The surface this binder covers is mostly helical, with a strand along one edge and a short loop at another. It belongs to a RelE/ParE family toxin from a type II toxin-antitoxin system of Capnocytophaga, and the binder is a nanobody. Every structure and outcome here comes from computation, not measurement.

Target sequence: MDTLKIVWLPQARIQFHEIITYWAEELESVSYVQKIREDVQRVLEILKFSPRIGRTVEDTNEEVRRVTILRNYSIFYKWVEDYHEIQIIAFWDNRNDPNKLDLSY

Starting nanobody: EVQLQESGGGLVQAGGSLRLSCAASGSYFSGKTVGWYRQAPGKQREVVAVIRVDGRAFYVDSVKGRFTISRDNAKNTVYLQMNSLKPEDTAVYYCNVLSWLPGEEGEWGKGTLVTVSS

Co-folded model of the target and the binder:
Amino acid sequence: MDTLKIVWLPQARIQFHEIITYWAEELESVSYVQKIREDVQRVLEILKFSPRIGRTVEDTNEEVRRVTILRNYSIFYKWVEDYHEIQIIAFWDNRNDPNKLDLSY
Amino acid sequence: EVQLQESGGGLVQAGGSLRLSCAASGSYFSGKTVGWYRQAPGKQREVVAVIRVDGRAFYVDSVKGRFTISRDNAKNTVYLQMNSLKPEDTAVYYCNVLSWLPGEEGEWGKGTLVTVSS
Repeated sequence: MDTLKIVWLPQARIQFHEIITYWAEELESVSYVQKIREDVQRVLEILKFSPRIGRTVEDTNEEVRRVTILRNYSIFYKWVEDYHEIQIIAFWDNRNDPNKLDLSY
Repeated sequence: EVQLQESGGGLVQAGGSLRLSCAASGSYFSGKTVGWYRQAPGKQREVVAVIRVDGRAFYVDSVKGRFTISRDNAKNTVYLQMNSLKPEDTAVYYCNVLSWLPGEEGEWGKGTLVTVSS
């Protein structure tokens, strides 16, 4: 059974890296980095079988979905059926200014 | 193509020590924070220690005071000194950059098996 591929788009790659580095280096909590990575991995495995589990995001023509990680972070993604892909558009700190969130990818 | 080569694992009794090494091809670690990860059977690969380019290191709570990560930037190599080993440290150990993305197929080495007997 072929599972969907996970593809992190450029913005999401940068956002994930910045969040992980901030926790590991500035806040000195590699333990919390591990918690973030574990929950992210768990959610991604679910999305490979159930891509519609995320809530649709308004004003994206129902193409973008959102799943919350550890209450403080969100994965924004698209399910691109033609490519058998889950495209991660953003990895977002929910405490940030929502006007800076760019989902136009 | 990145090549990552872990070594130094083996069988050791609880309370013992091992020193792991990991070499990366080319300049893969240059300018990047590098981590050691481990994966026990049936579990997800988990980060246990990370080290910045300047040598400052950070650890998960379960290994603090027992494990020491270090790096040699000229050799593009990282090390993990593991002391006071416990059976729960039994796993295959891997190295990679911290920025590795969950869910993507990435370049990983074969790892090095550490078995700690009670």

Numbering runs sequentially along each chain rather than following an antibody scheme. The nanobody's CDR3 loop lies against the target's Trp8, Arg13, Phe16 and Arg37, CDR2 meets the acidic Glu25 and Glu28, and framework residues touch Val30, Ser31 and Gln34. All changes are in the binder, each made on the best design so far.

Predicted binding by the p.Val50Met variant resembles that of the starting design. In CDR2, valine only grazes the target's Ala24 and Val30, while the longer methionine rests against both. The added hydrophobic contact brings no clear benefit, so valine stays.

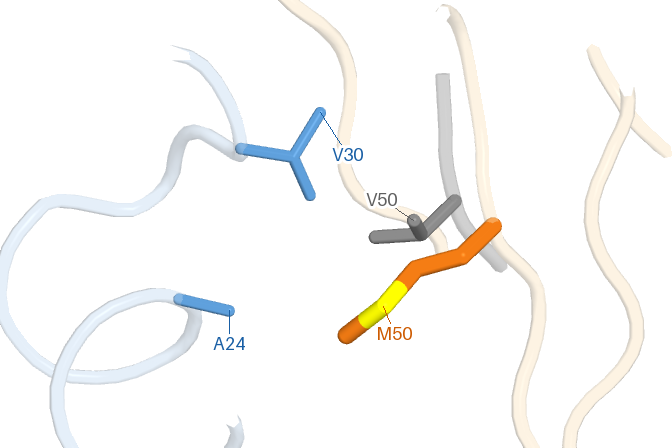
p.Val50Met beside the target's Ala24 and Val30, with the old side chain in gray, the new one in orange and target residues in blue. Only one of the repeated predictions is pictured each time, with dashes for its possible hydrogen bonds; the text follows the consensus of the predictions, so the two can differ.

The binder bearing p.Ser99Asp is expected to hold the target about as well as the starting design. This CDR3 serine leans on the target's His17. Aspartate keeps that contact and adds a hydrogen bond to the histidine, but gains no clear advantage and is set aside.

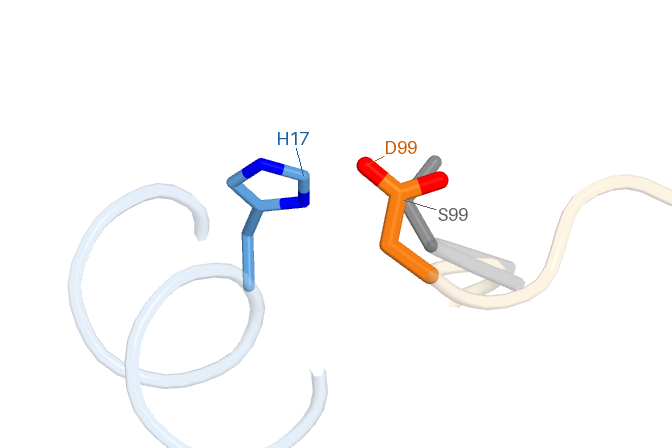
p.Ser99Asp with the target's His17.

Honestly, p.Leu101Tyr looks like a step backward in the predictions. The CDR3 leucine nestles among the target's Trp8, Arg13 and Phe16, and with tyrosine the complex has no reliable placement. A rigid ring tipped with a hydroxyl may fit poorly where a compact, greasy side chain sat.

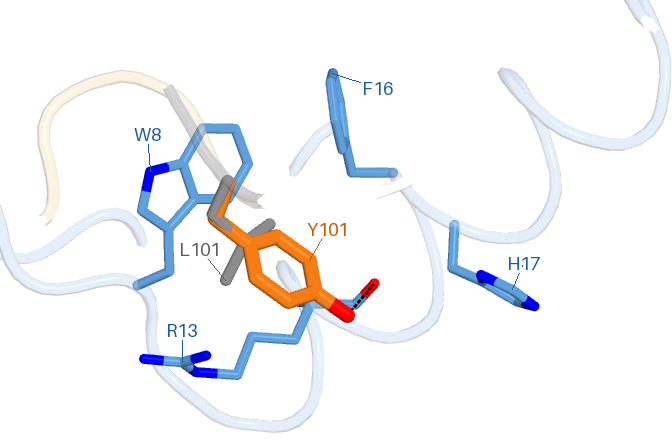
p.Leu101Tyr among the target's Trp8, Arg13, Phe16 and His17.

The model suggests that p.Arg56Asn leaves affinity about where it was. The CDR2 arginine forms a salt bridge with the target's Glu28, whereas the short, neutral asparagine makes no lasting contact. The binder's Arg52 also loses its bridge to the target's Glu25. These exposed charge pairs seem to contribute little, though dropping them gains nothing, and arginine remains.

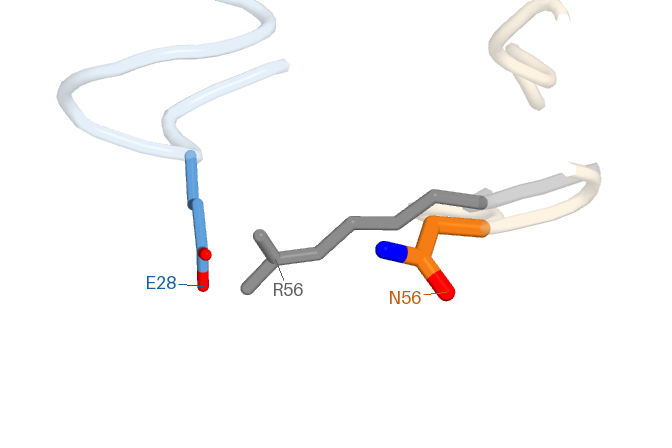
p.Arg56Asn with the target's Glu28.

Once p.Tyr59Trp is introduced, the predicted interaction is much the same. This CDR2 tyrosine brushes the target's Val30 and Ser31, and tryptophan merely brushes Ser29 and Val30. The larger ring apparently finds nothing to fill, and the change is not kept.

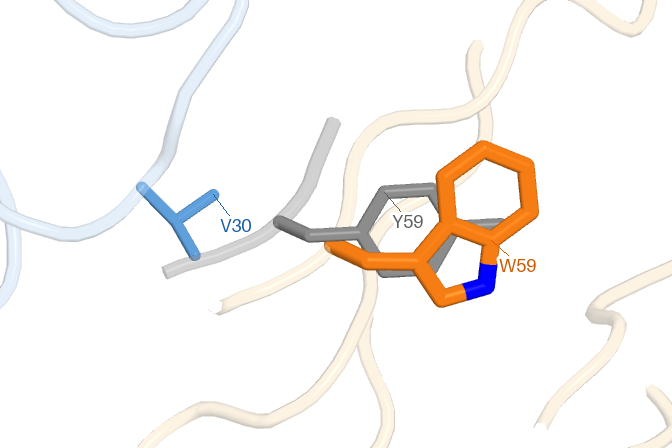
p.Tyr59Trp near the target's Val30.

Consider p.Ser99Tyr, which is predicted to worsen binding. Where serine rested on the target's His17, tyrosine leaves the binder without a dependable fit. The spot tolerated aspartate, so the ring's bulk or hydrophobic character may be at fault.

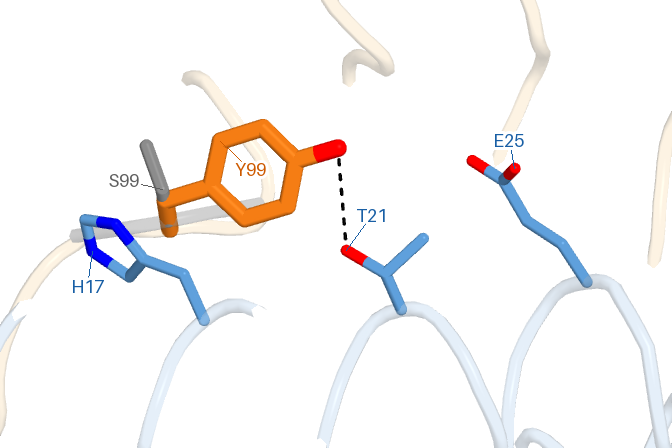
p.Ser99Tyr with the target's His17, Thr21 and Glu25.

Computed binding by the p.Pro102Phe variant trails that of the starting design. This CDR3 proline sits against the target's Phe16, Arg37 and Val40, and its backbone hydrogen-bonds to Trp8. The phenylalanine version cannot be placed with confidence. Proline is compact and restrains the backbone, and either property could matter here.

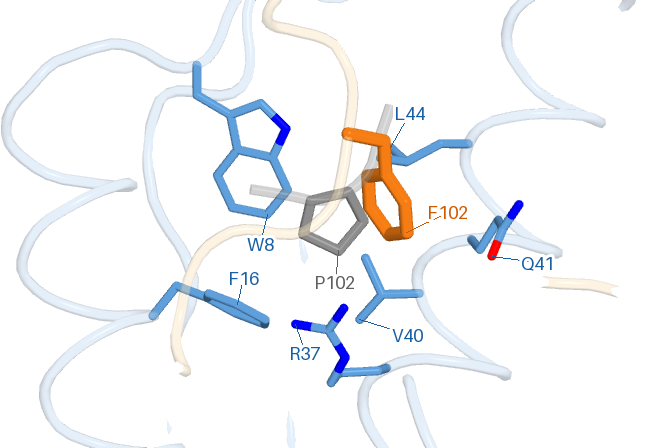
p.Pro102Phe amid the target's Trp8, Phe16, Arg37, Val40, Gln41 and Leu44.

The binder bearing p.Ser99Gly should, by prediction, stick about as well as the starting design. Glycine gives up serine's contact with the target's His17 and only skims that residue and Ile20. The serine side chain thus seems to add little, but nothing is gained by removing it.

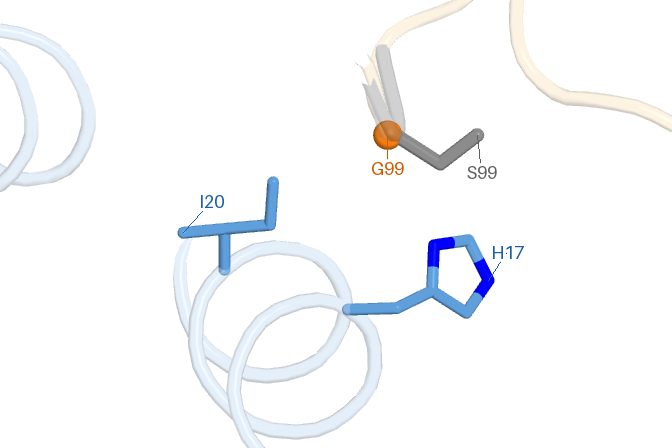
p.Ser99Gly near the target's His17 and Ile20.

In the predictions, p.Arg56Tyr looks like a wash. Tyrosine trades the salt bridge with the target's Glu28 for a hydrogen bond and packing against the same residue, and the binder's Arg52 again loses its bridge to Glu25. With three quite different side chains faring alike, position 56 appears permissive. Arginine stays.

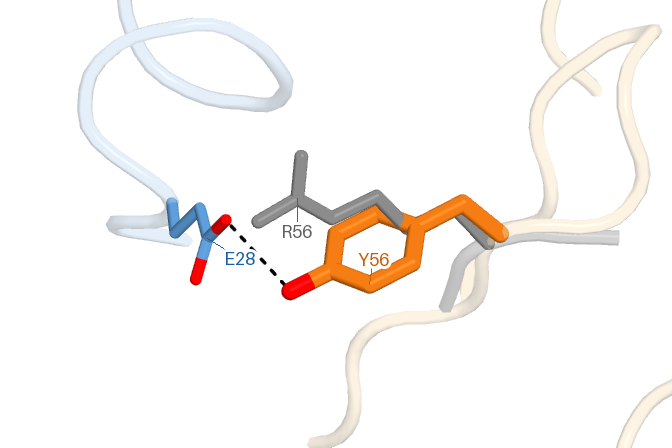
p.Arg56Tyr with the target's Glu28.

The model suggests that p.Ser99Leu lowers affinity. Serine's contact with the target's His17 gives way to a complex with no trustworthy arrangement. Since tyrosine also does worse while aspartate and glycine are tolerated, this position probably dislikes bulky hydrophobic groups.

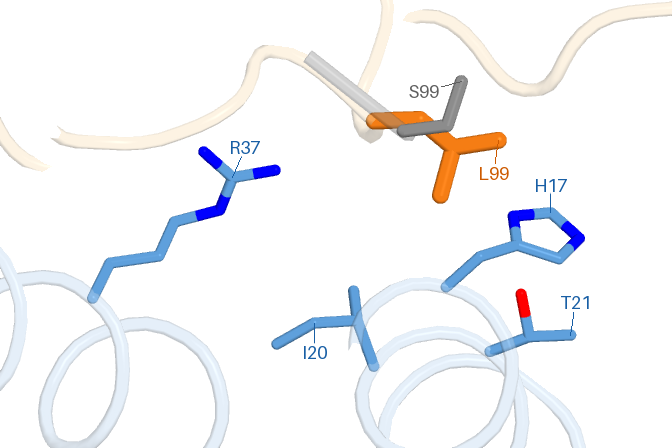
p.Ser99Leu with the target's His17, Ile20, Thr21 and Arg37.

Once p.Pro102Arg is introduced, the predicted interaction weakens sharply. No convincing pose emerges to replace proline's fit against the target's Phe16, Arg37 and Val40. A long, charged side chain is probably hard to house in this partly hydrophobic spot, and the loop also loses proline's stiffness.

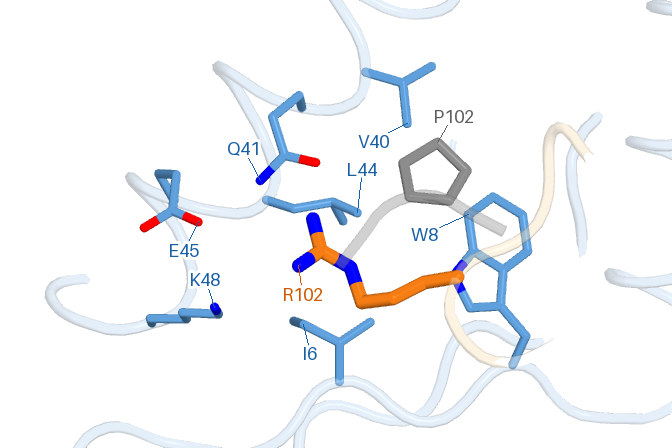
p.Pro102Arg laid onto the earlier design's pose, with the target's Ile6, Trp8, Val40, Gln41, Leu44, Glu45 and Lys48.

Consider p.Leu98Glu, which is predicted to improve binding greatly. Like the leucine it replaces in CDR3, glutamate lies against the target's Ile20 and hydrogen-bonds through its backbone to Arg37. Elsewhere, the binder's Val50 gains contact with the target's Val30, and its Phe58 and Tyr59 engage Ser29, while a few contacts with Glu25 and Val30 disappear.

These shifts do not readily explain so large a gain. A negative charge may suit the neighborhood of the target's Arg37, though no salt bridge appears. This variant becomes the best design so far, and Glu98 is carried forward.

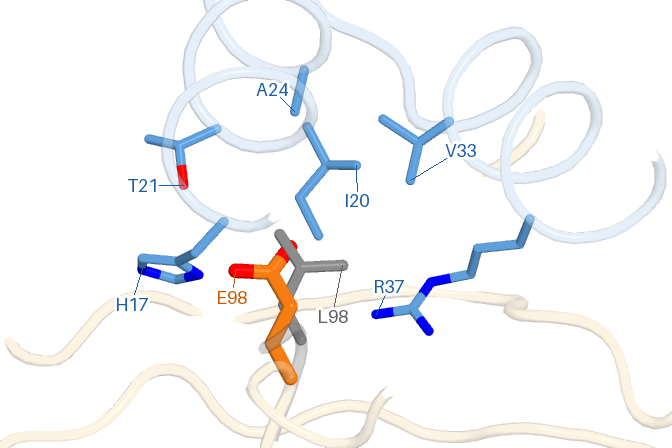
p.Leu98Glu with the target's His17, Ile20, Thr21, Ala24, Val33 and Arg37.

Predicted binding by the p.Phe58Leu variant falls short of the best design so far. The CDR2 phenylalanine spreads over the target's Ala24, Glu25, Glu28 and Ser29. Leucine reaches Val30 but lets go of Glu25. A broad, flat ring may cover this stretch better than a branched chain, and phenylalanine is retained.

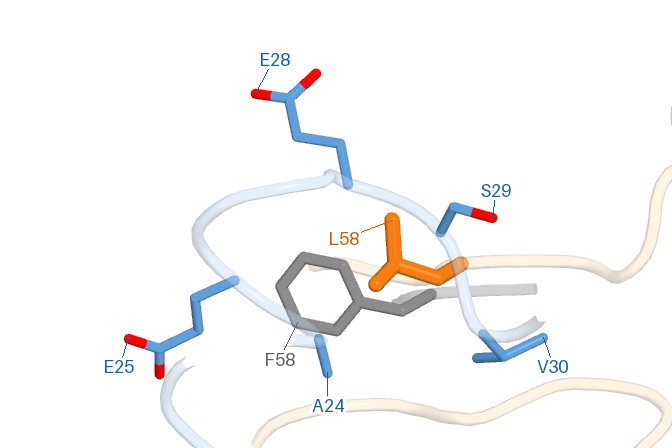
p.Phe58Leu with the target's Ala24, Glu25, Glu28, Ser29 and Val30.

The binder bearing p.Ala57Thr is expected to stick far less well than the best design so far. This CDR2 alanine has no stable contact with the target, yet threonine leaves the pose uncertain. Contacts cannot explain the result; perhaps the branched side chain disturbs the shape of CDR2.

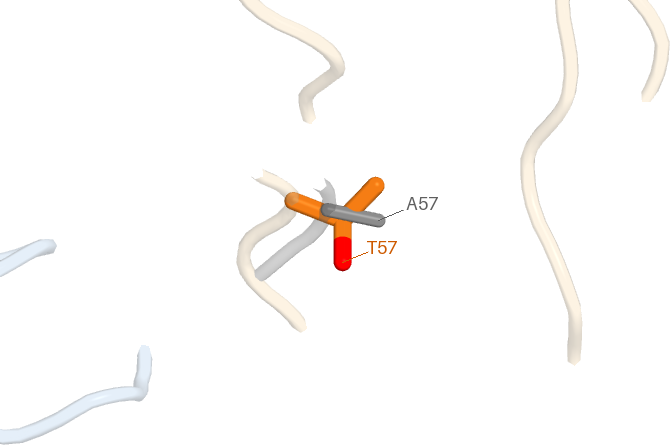
p.Ala57Thr laid onto the earlier design's pose, with no target residue close enough to draw.

Frankly, p.Pro102Tyr looks like a long step backward in the predictions. Tyrosine keeps the backbone bond to the target's Trp8 and the contact with Gln41, but leaves Phe16, Arg37 and Val40. It instead lies against Leu44 and Glu45, hydrogen-bonding to Glu45 and Lys48. The binder's Trp100 picks up the target's Phe16 and Ile20, while its Glu98 loses both Ile20 and Arg37. As with the other large replacements for proline, the likely cost is the loop's original fit, which the new bonds do not repay.

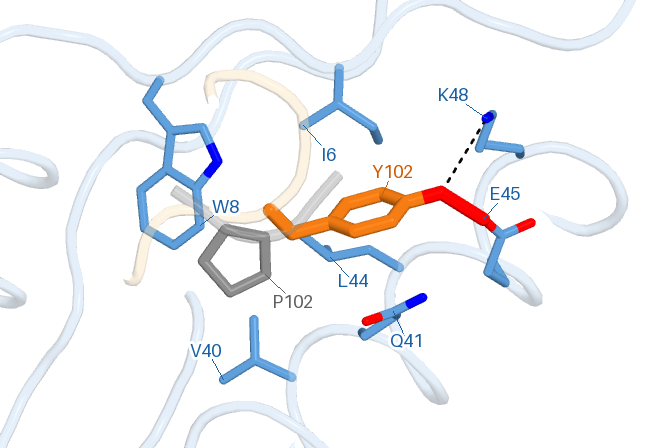
p.Pro102Tyr with the target's Ile6, Trp8, Val40, Gln41, Leu44, Glu45 and Lys48.

The model suggests that p.Gly103Val leaves affinity lower than before. The backbone of this CDR3 glycine hydrogen-bonds to the target's Gln41. Valine loses that bond while touching Ile6, Gln41, Leu44, Glu45 and Lys48, and the binder's Glu104 stops packing against the target's Trp8. Glycine may allow a backbone shape that matters more than the added contact, and it stays.

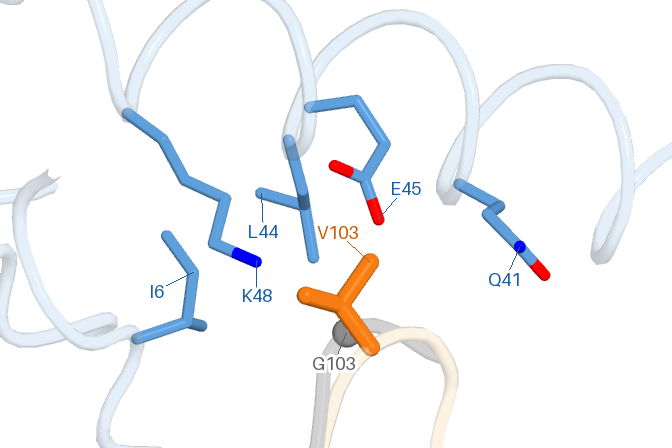
p.Gly103Val with the target's Ile6, Gln41, Leu44, Glu45 and Lys48.

Once p.Ser99Glu is introduced, the predicted interaction strengthens. With Glu98 in place, Ser99 has no consistent contact with the target. Glutamate settles against the target's His17, and its backbone hydrogen-bonds to Arg13. Its flexibility and negative charge may suit this basic patch in a way leucine and tyrosine do not. Aspartate made no clear difference, but it was tested alongside Leu98, so the extra length cannot be credited with certainty. The change is kept.

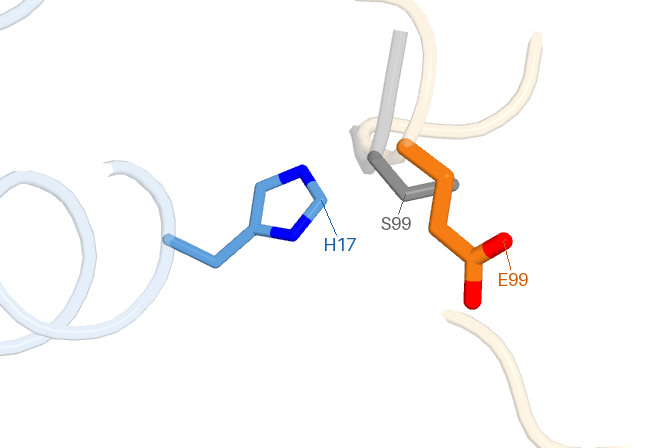
p.Ser99Glu with the target's His17.

The best design overall combines p.Leu98Glu and p.Ser99Glu. It is predicted to bind far better than the start, with a confidently modelled interface.

Final nanobody: EVQLQESGGGLVQAGGSLRLSCAASGSYFSGKTVGWYRQAPGKQREVVAVIRVDGRAFYVDSVKGRFTISRDNAKNTVYLQMNSLKPEDTAVYYCNVEEWLPGEEGEWGKGTLVTVSS

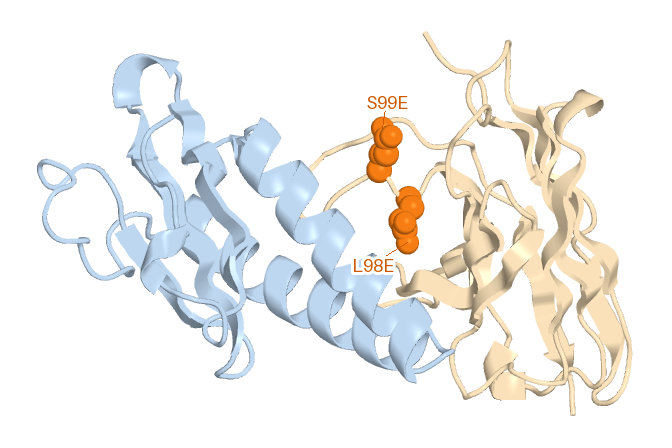
The whole final complex, with the target in pale blue, the binder in pale orange and the side chains that differ from the start as orange spheres.

For this target, the predictions favor an interface carried by CDR3, with acidic side chains on a closely fitting loop. Glutamate is preferred at binder positions 98 and 99, near the target's Arg37, His17 and Arg13. Leucine at 101 suits the patch around the target's Trp8 and Phe16, proline at 102 fits against Phe16, Arg37 and Val40, and glycine at 103 bonds through its backbone to Gln41. In CDR2, the predictions favor phenylalanine at 58 and the small alanine at 57, while positions 50, 56 and 59 tolerate the alternatives tried. The framework contacts and CDR3's Trp100 and Glu104 persist, but their importance is untested.

The changes to avoid, by these predictions, are bulky hydrophobic groups at 99, larger side chains at 57 and 101 through 103, and trading the ring at 58 for leucine. Extra contacts toward the target's Leu44, Glu45 and Lys48 do not appear worth disturbing the way CDR3 sits.